Seventeen mutations in a minibinder for uroporphyrinogen-III synthase

The target was uroporphyrinogen-III synthase from a Phyllobacteriaceae bacterium, an enzyme of the pathway that makes heme. The binder was an 80-residue chain of three helices.

Target sequence: MRPRVLVTRPEPGASATARRLEEMGFSPVVLPLSETVALPVDLLAVPHDIDAVAVTSANAIRHASRDVIALLASRRLFAVGRKTAKAAREAGFASVIEGSGDAAGLADKIAAELPAGSKILYLTGSVRLDHFEGRITESGLQVFVMETYDTRRIDYPAEAVASALAGGQIDAVLLYSAKAAEALSSLAAQPGMRSLFATARYFCLSERVAASLNAAEKDRISIAAEPTEDALLSLLKATR
Starting design: MDDDDDGTQAALEQLRQEFKKEFKQLLKETEDEDDLDEDIEEFLKEMVEQFADVADDPEGKEFAAEVLEEFQEILDAHRR

Backbone model:
Amino acid sequence: MRPRVLVTRPEPGASATARRLEEMGFSPVVLPLSETVALPVDLLAVPHDIDAVAVTSANAIRHASRDVIALLASRRLFAVGRKTAKAAREAGFASVIEGSGDAAGLADKIAAELPAGSKILYLTGSVRLDHFEGRITESGLQVFVMETYDTRRIDYPAEAVASALAGGQIDAVLLYSAKAAEALSSLAAQPGMRSLFATARYFCLSERVAASLNAAEKDRISIAAEPTEDALLSLLKATR
Amino acid sequence: MDDDDDGTQAALEQLRQEFKKEFKQLLKETEDEDDLDEDIEEFLKEMVEQFADVADDPEGKEFAAEVLEEFQEILDAHRR
């Protein structure tokens, strides 16, 4: 019988990890503990005189409402790289300019193509690497931020977890984040869940992740020597 | 309530170094076709939340902003 391994990282990484696990002879159970979600946007707050749109993540486009896209689709859009440009074209933007993949380079490209004082609407997430905004401002352009998505914890009802586990014991849990370890500790401590994790081993990306895992006996916790998926999966394979 | 401001700053700096090591390894494993992929975004969200767990506003948010700038530079160097 193939060991059942719980995968808690967000998509699309969860599916990629599951495929690797299947190739290694494990039975993956995918239960992401976080996801990206759309944020409400006030269309009346969007300046009507925006000269261009900029994006540094495909999620900013994916989570933009149809109304936001319709308002902006005729504008020139600067995308940081290929994945983001593809998302913008698929969403219906007519004029998409693809950058080289880095935010500073994108900001420089915009500054080279637009006059000083031009107004850039930056579609982005609530937490972001922010070299772009600073670089745009330093170049004499104006930036207006529209936060179209956030990343948040998924709080599963008990019946959804039971369904995902299909009533079988979990042999191993892969933990990539401290928040996932906390959530799993809470989950595993619930009545009805304890027996499903009774013999589970926990494979943590790092010491920091393991420190947030309250539910397990220390001899059932393994910590990767390096905080990489390769190291994590090597540990899992070695303890089979 | 934190008992010691030196203790809070030391805890933040320790977290920074742990996250920095983890971030560099994440970059080695990630297929980066764009500047921000989903794994990097999730990593940064957790980092910001953990700084906020250690230090009250505005201290935690200010520290997070400094680290995000540093990590942007790490990402840029990795891509060259």
């Amino acid at each position: 019988m193939r060991p059942r391994v719980l995968v808690t990282r967000p998509e699309p990484g969860a599916s990629a990890t599951a495929r690797r696990l299947e190739e290694m002879g494990f039975s993956p159970v995918v239960l992401p503990l976080s996801e990206t979600v759309a944020l409400p946007v006030d269309l009346l707050a969007v300046p009507h005189d925006i000269d261009a749109v900029a994006v540094t993540s495909a999620n900013a486009i994916r989570h933009a409402s149809r109304d936001v896209i319709a308002l902006l689709a005729s504008r020139r859009l600067f995308a940081v790289g290929r994945k983001t440009a593809k998302a913008a074209r698929e969403a219906g933007f007519a004029s998409v300019i693809e950058g080289s993949g880095d935010a500073a380079g994108l900001a420089d490209k915009i500054a080279a193509e637009l006059p000083a004082g031009s107004k850039i609407l930056y579609l982005t997430g609530s937490v972001r690497l922010d070299h772009f905004e600073g670089r745009i401002t330093e170049s004499g352009l104006q930036v207006f931020v529209m936060e179209t998505y956030d990343t948040r914890r998924i709080d599963y009802p008990a019946e959804a977890v039971a369904s995902a586990l299909a009533g079988g014991q979990i042999d191993a849990v892969l933990l990539y984040s401290a928040k996932a370890a906390e959530a799993l500790s809470s989950l595993a401590a619930q009545p009805g869940m304890r027996s499903l994790f009774a013999t589970a081993r926990y494979f943590c990306l790092s010491e920091r992740v393991a420190a947030s895992l309250n539910a397990a006996e220390k001899d059932r916790i393994s910590i990767a020597a390096e905080p990489t998926e390769d190291a994590l999966l090597s540990l899992l394979k070695a303890t089979r | 309530m934190d008992d010691d401001d030196d203790g809070t700053q030391a805890a933040l700096e320790q977290l920074r170094q742990e996250f920095k090591k983890e971030f560099k390894q994440l970059l080695k494993e990630t297929e980066d076709e764009d500047d921000l992929d989903e794994d990097i975004e999730e990593f940064l969200k957790e980092m910001v939340e953990q700084f906020a767990d250690v230090a009250d506003d505005p201290e935690g948010k200010e520290f997070a902003a400094e680290v995000l700038e540093e990590f942007q530079e790490i990402l840029d160097a990795h891509r060259r």

Nothing here was measured at the bench: the structures and the binding outcomes alike were computed predictions.

The site was broad, and much of it was basic, with Arg9, Arg62, Lys83, Lys179 and Arg208 all within the binder's reach. The binder was rich in acid. In the starting model, its first helix ran past the target's Arg208, Pro227 and Thr228. The loop after that helix put Asp34 against the target's Lys83 and Thr84. The second helix crossed the middle of the site, from Arg9 and Pro10 to Ser177 and Lys179, and the third lay near Leu129, His131 and Gly101. Each mutant changed one residue of the current lead, which at first was the starting design.

The first mutation was E41L, in the second helix. Glu41 hydrogen-bonded to the target's Ser57 and Tyr149 and packed against the tyrosine ring. The mutant was less likely to bind, by the model, and the starting design stayed the lead. No reliable placement emerged for Leu41, so its contacts can't be read. A likely reason is that leucine's side chain cannot hydrogen-bond to either partner.

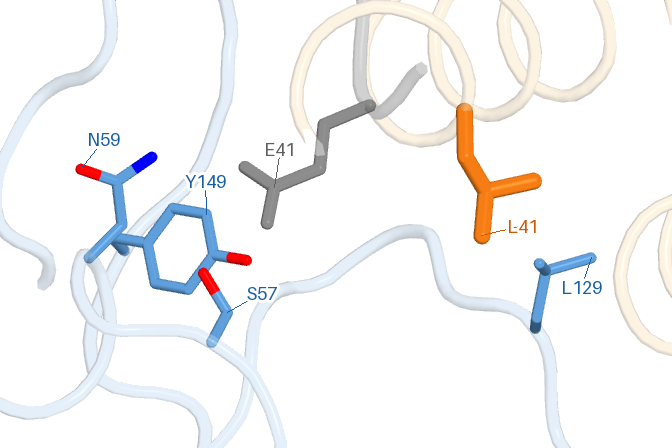
E41L laid onto the earlier design's pose, with the old side chain gray, the new one orange and the target's Ser57, Asn59, Leu129 and Tyr149 blue. Here and below, any dashes link polar atoms that lie close in one sampled model; the description keeps to bonds found in a majority of the models.

Next came E38Y, one helical turn earlier. Glu38 formed a salt bridge with the target's Arg62. The mutation was predicted to weaken binding, and the lead did not change. Again the model gave no trustworthy pose. Tyrosine is bulkier and has no negative charge to offer an arginine, which probably counted against it.

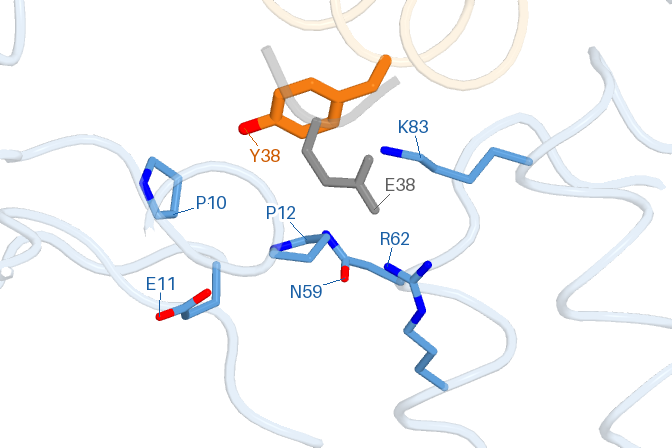
E38Y beside the target's Pro10, Glu11, Pro12, Asn59, Arg62 and Lys83.

The third mutant moved to the last helix, with F71M. Phe71 only grazed the target's Leu129. The mutation was predicted to be strongly beneficial, and F71M became the current lead. Met71 touched Leu129 just as lightly, so the contact at this position doesn't explain the gain. The differences lay elsewhere: Asp35 now bonded to the backbone of the target's Ala58 and paired with Arg62, and the backbone of Leu36 hydrogen-bonded to Asn59. Lys45 and Leu68 each lost a packing contact. Perhaps the more flexible methionine let the helices settle differently, but that is a guess.

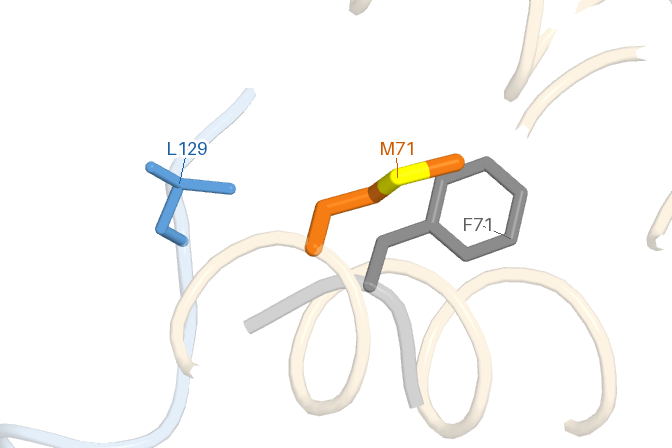
F71M beside the target's Leu129.

D34E lengthened an acid in the loop by one carbon. Asp34 hydrogen-bonded to the side chain of the target's Thr84 and to the backbone of Arg82, Lys83 and Thr84, while packing on Gly81 and Lys83. The mutant was far less likely to bind, by the model, and was dropped. Glu34 kept the backbone bonds but lost the one to the Thr84 side chain, and nearby Asp35 and Leu36 lost contacts too. The charge was unchanged, so the added length is the likelier problem.

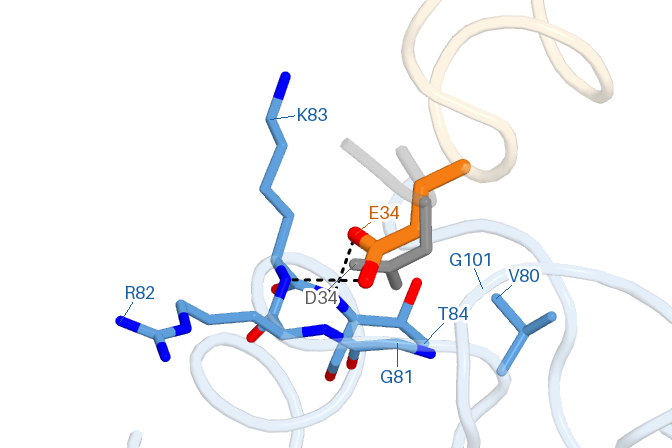
D34E beside the target's Val80, Gly81, Arg82, Lys83, Thr84 and Gly101.

E46D made the opposite change, shortening an acid in the second helix. Glu46 formed a salt bridge with the target's Arg208, hydrogen-bonded to Ser177 and to the backbone of Ala178 and Lys179, and packed on all three of those residues. The mutation was predicted to strengthen binding, and this mutant became the current lead. Asp46 kept the salt bridge and the backbone bonds, though it gave up the bond to the Ser177 side chain and the packing on Lys179. Nearby, Gln50 now packed on Ala178. The shorter acid may simply have fitted better here; the contacts alone don't settle it.

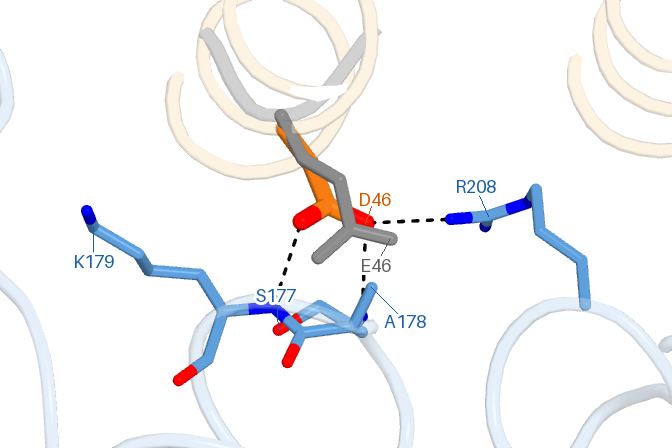
E46D beside the target's Ser177, Ala178, Lys179 and Arg208.

R79E reversed a charge near the end of the third helix, where Arg79 packed on the target's Gly101. The change was predicted to be neutral, and the lead was kept. Glu79 made only slight contact with Gly101 and Asp102. The old contact was modest, which may be why so drastic a swap mattered so little.

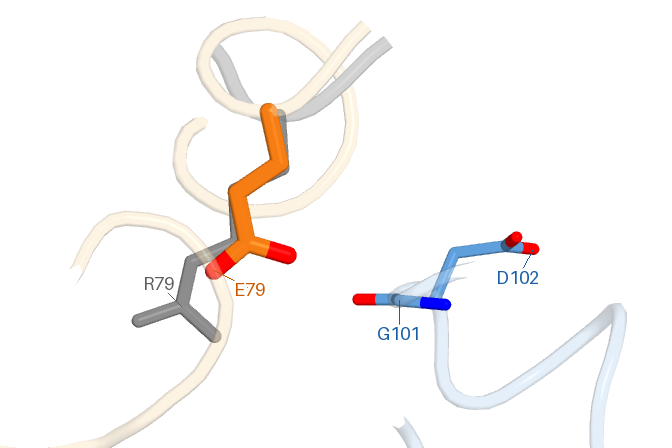
R79E beside the target's Gly101 and Asp102.

Q72D also fell in the third helix. Gln72 packed on the target's Leu129 and His131. This mutation was predicted to be strongly deleterious, and it was not carried forward. Asp72 gained a hydrogen bond to His131 but lost Leu129. The whole pose shifted as well, and Lys21, Gln25 and Glu29 in the first helix lost contacts. A short, charged side chain probably suits the greasy Leu129 less well than glutamine does.

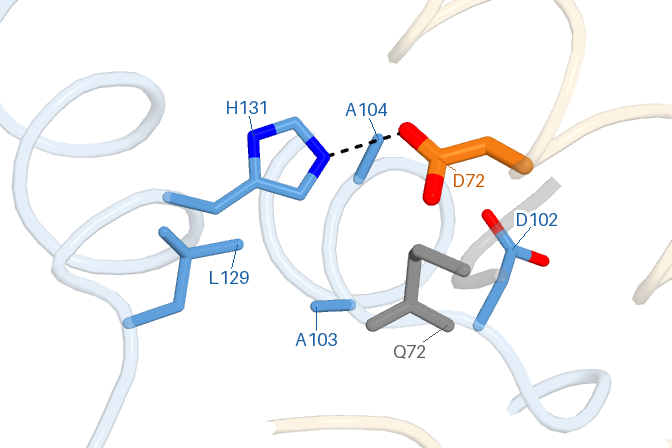
Q72D beside the target's Asp102, Ala103, Ala104, Leu129 and His131.

With A77K, the mutation sat at a position that had no steady contact with the target. It made essentially no difference in the prediction, so the lead stood. Lys77 found no steady contact either. The target's Lys179 swapped its salt bridge with Glu49 for one with Asp53. A position facing away from the target would be expected to behave this way.

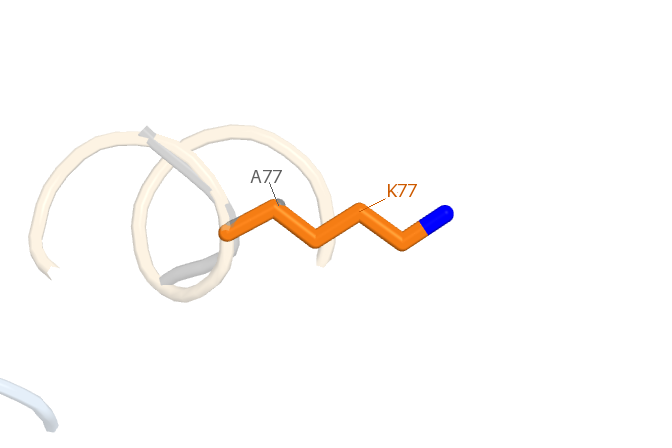
A77K, with no target residue close enough to be drawn.

E38R returned to position 38. In the current lead, Glu38 packed on the target's Pro10, Glu11 and Thr36 and hydrogen-bonded to Thr36. The mutation was expected to hurt badly, and the lead held. Arg38 only brushed Glu11, Thr36 and Asn59, and Asp34 lost several of its contacts. As with tyrosine here, the newcomer was larger and lacked the acid, and either difference could be to blame.

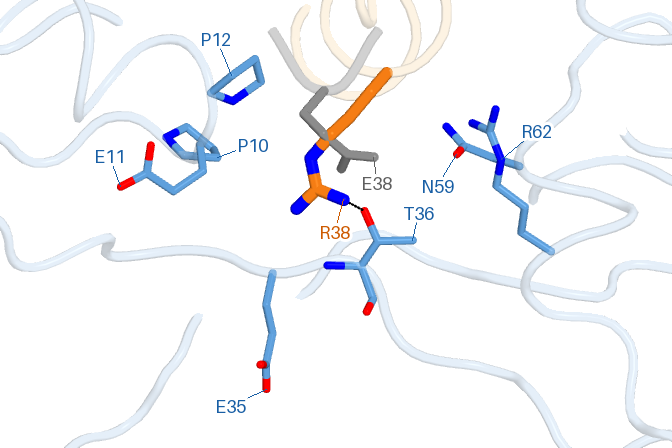
E38R beside the target's Pro10, Glu11, Pro12, Glu35, Thr36, Asn59 and Arg62.

E22Q was nearly the same size as what it replaced. Glu22, in the first helix, formed a salt bridge with the target's Arg208, hydrogen-bonded to Ser206 and packed on Pro227. By the model, the mutant was much less likely to bind, and it was set aside. Gln22 made only faint contact with those three residues. Because glutamine differs mainly in lacking the charge, the lost pairing with Arg208 is the natural suspect.

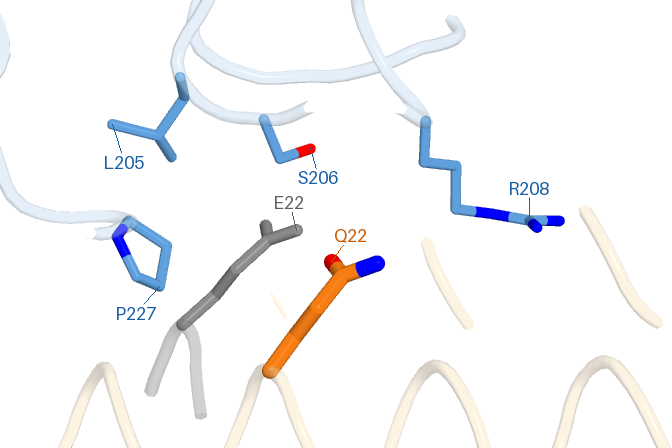
E22Q beside the target's Leu205, Ser206, Arg208 and Pro227.

D46H revisited position 46, where Asp46 paired with Arg208 and bonded to the backbone of Ala178 and Lys179. A large weakening of binding was predicted, and Asp46 stayed. The model offered no dependable pose for the mutant. Histidine brings no negative charge to Arg208, and it is bulkier than aspartate.

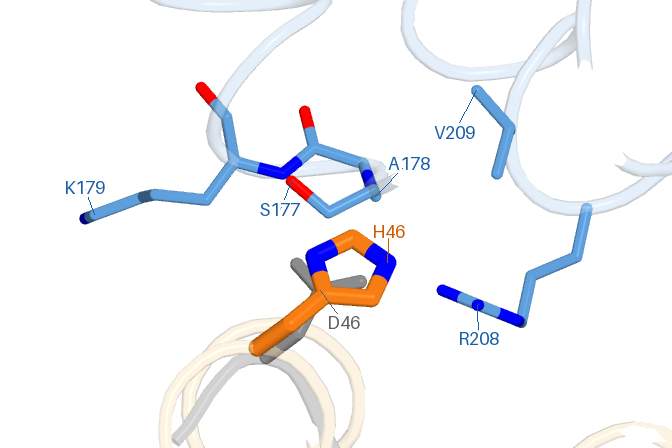
D46H laid onto the earlier design's pose, beside the target's Ser177, Ala178, Lys179, Arg208 and Val209.

L36R changed the loop before the second helix. Leu36 packed on the target's Ser57, and its backbone hydrogen-bonded to Asn59. The mutation was predicted to be severely deleterious, and the lead was unchanged. Arg36 kept no steady contact, and the pose shifted. A long, charged side chain was probably a poor substitute for a compact greasy one.

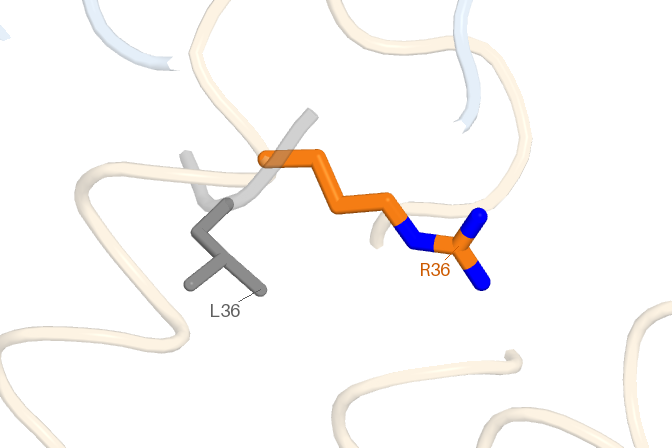
L36R, with the old binder laid onto the new pose and no target residue close enough to be drawn.

E49Y tested an acid that packed on the target's Lys179 and formed a salt bridge with it. The mutant was predicted to bind far less well, so Glu49 was retained. Tyr49 still packed on Lys179 and added a hydrogen bond to Glu182, but the salt bridge was gone. Those new contacts apparently did not make up for the missing charge.

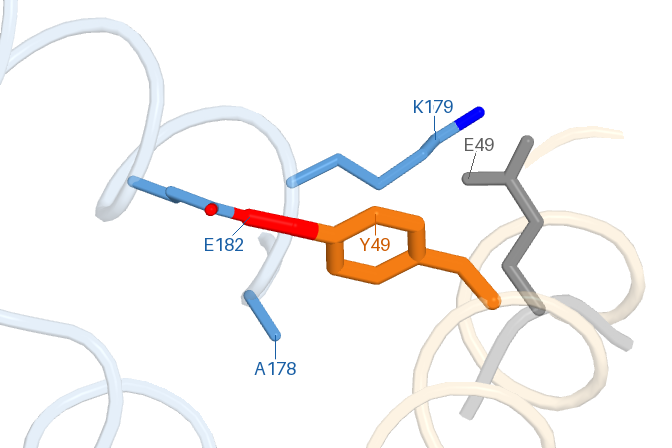
E49Y beside the target's Ala178, Lys179 and Glu182.

D35V went back to the loop. Asp35 hydrogen-bonded to the target's Ser57 and to the backbone of Ala58, and packed on Ala58. This one, too, was expected to hurt a great deal, and it went no further. No pose could be trusted. Valine's side chain cannot form hydrogen bonds, which is reason enough to expect a loss.

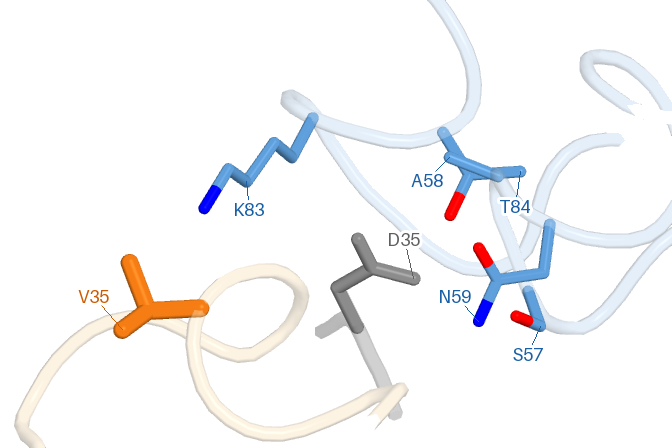
D35V laid onto the earlier design's pose, beside the target's Ser57, Ala58, Asn59, Lys83 and Thr84.

K45P put a proline in the second helix. Lys45 formed a salt bridge with the target's Asp150, bonded to the backbone of Thr151 and packed on that residue. Binding was predicted to weaken greatly, and the lead remained. Pro45 kept only the packing on Thr151. The lost charge and proline's poor fit within a helix may both have contributed, and this mutant can't separate them.

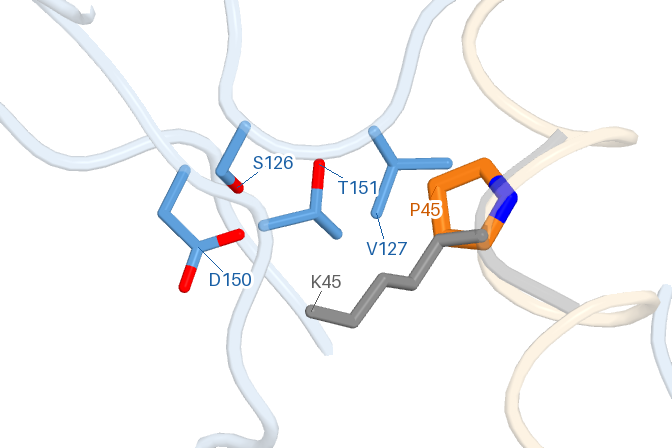
K45P beside the target's Ser126, Val127, Asp150 and Thr151.

L75R changed a third-helix leucine that just grazed the target's Leu129. The mutant was far less likely to bind, by the model, and was not kept. Arg75 had no steady contact, and Asp32, Asp35 and Leu36 lost contacts some distance away. The old contact was too slight to explain so large a drop; a charge among greasy neighbors may have disturbed the binder itself.

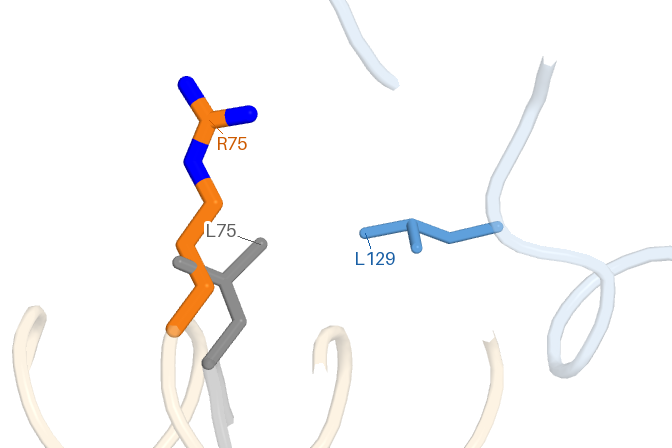
L75R beside the target's Leu129.

E29V replaced an acid in the first helix. Glu29 packed on the target's Thr228 and hydrogen-bonded to the backbone of Glu229. The mutation was predicted to be deleterious, and the lead stayed in place. In a shifted pose, Val29 packed on Tyr176, and its backbone bonded to that of Glu229. Leu15, Phe19 and Lys21 lost their contacts. Valine could not replace the side-chain hydrogen bond, which may have helped loosen this helix.

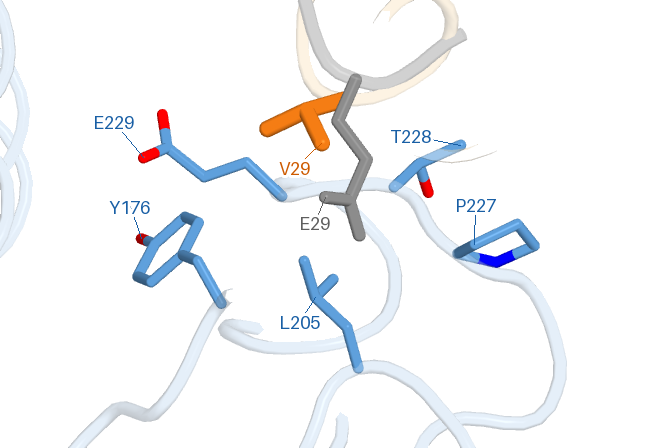
E29V, with the old binder laid onto the new pose, beside the target's Tyr176, Leu205, Pro227, Thr228 and Glu229.

The overall best was therefore the starting design with F71M and E46D, predicted to bind far better than the start.

Final design: MDDDDDGTQAALEQLRQEFKKEFKQLLKETEDEDDLDEDIEEFLKDMVEQFADVADDPEGKEFAAEVLEEMQEILDAHRR

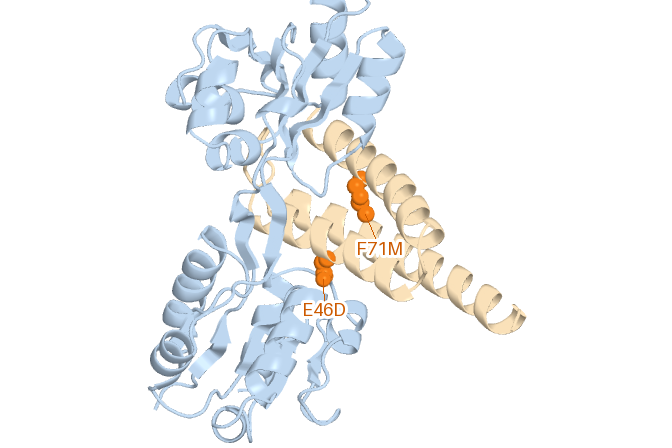
The whole final complex, with the target pale blue, the binder pale orange and the side chains that differ from the start shown as orange spheres.

What does this target want from a binder? The predictions favor acids placed to meet its basic residues: Glu22 and Asp46 toward Arg208, and Glu49 toward Lys179. Size matters too. Aspartate was favored over glutamate at both 34 and 46, while glutamate at 38 was favored over tyrosine and arginine. In the loop, the predictions support keeping Asp34 and Asp35 for hydrogen bonds around Ser57, Ala58 and Lys83 to Thr84, and a greasy Leu36 beside them. Glu29 and Glu41 also seem worth keeping as hydrogen-bonding residues, and Lys45 as a partner for Asp150. Near Leu129, the predictions favor Gln72 over aspartate, Leu75 over arginine and Met71 over phenylalanine, though the contacts don't explain that last preference. Positions 77 and 79 tolerated the one change tried at each. The things to avoid, on this evidence, are losing an acid that faces a basic residue, putting a charge in place of Leu36 or Leu75, and placing a proline at 45.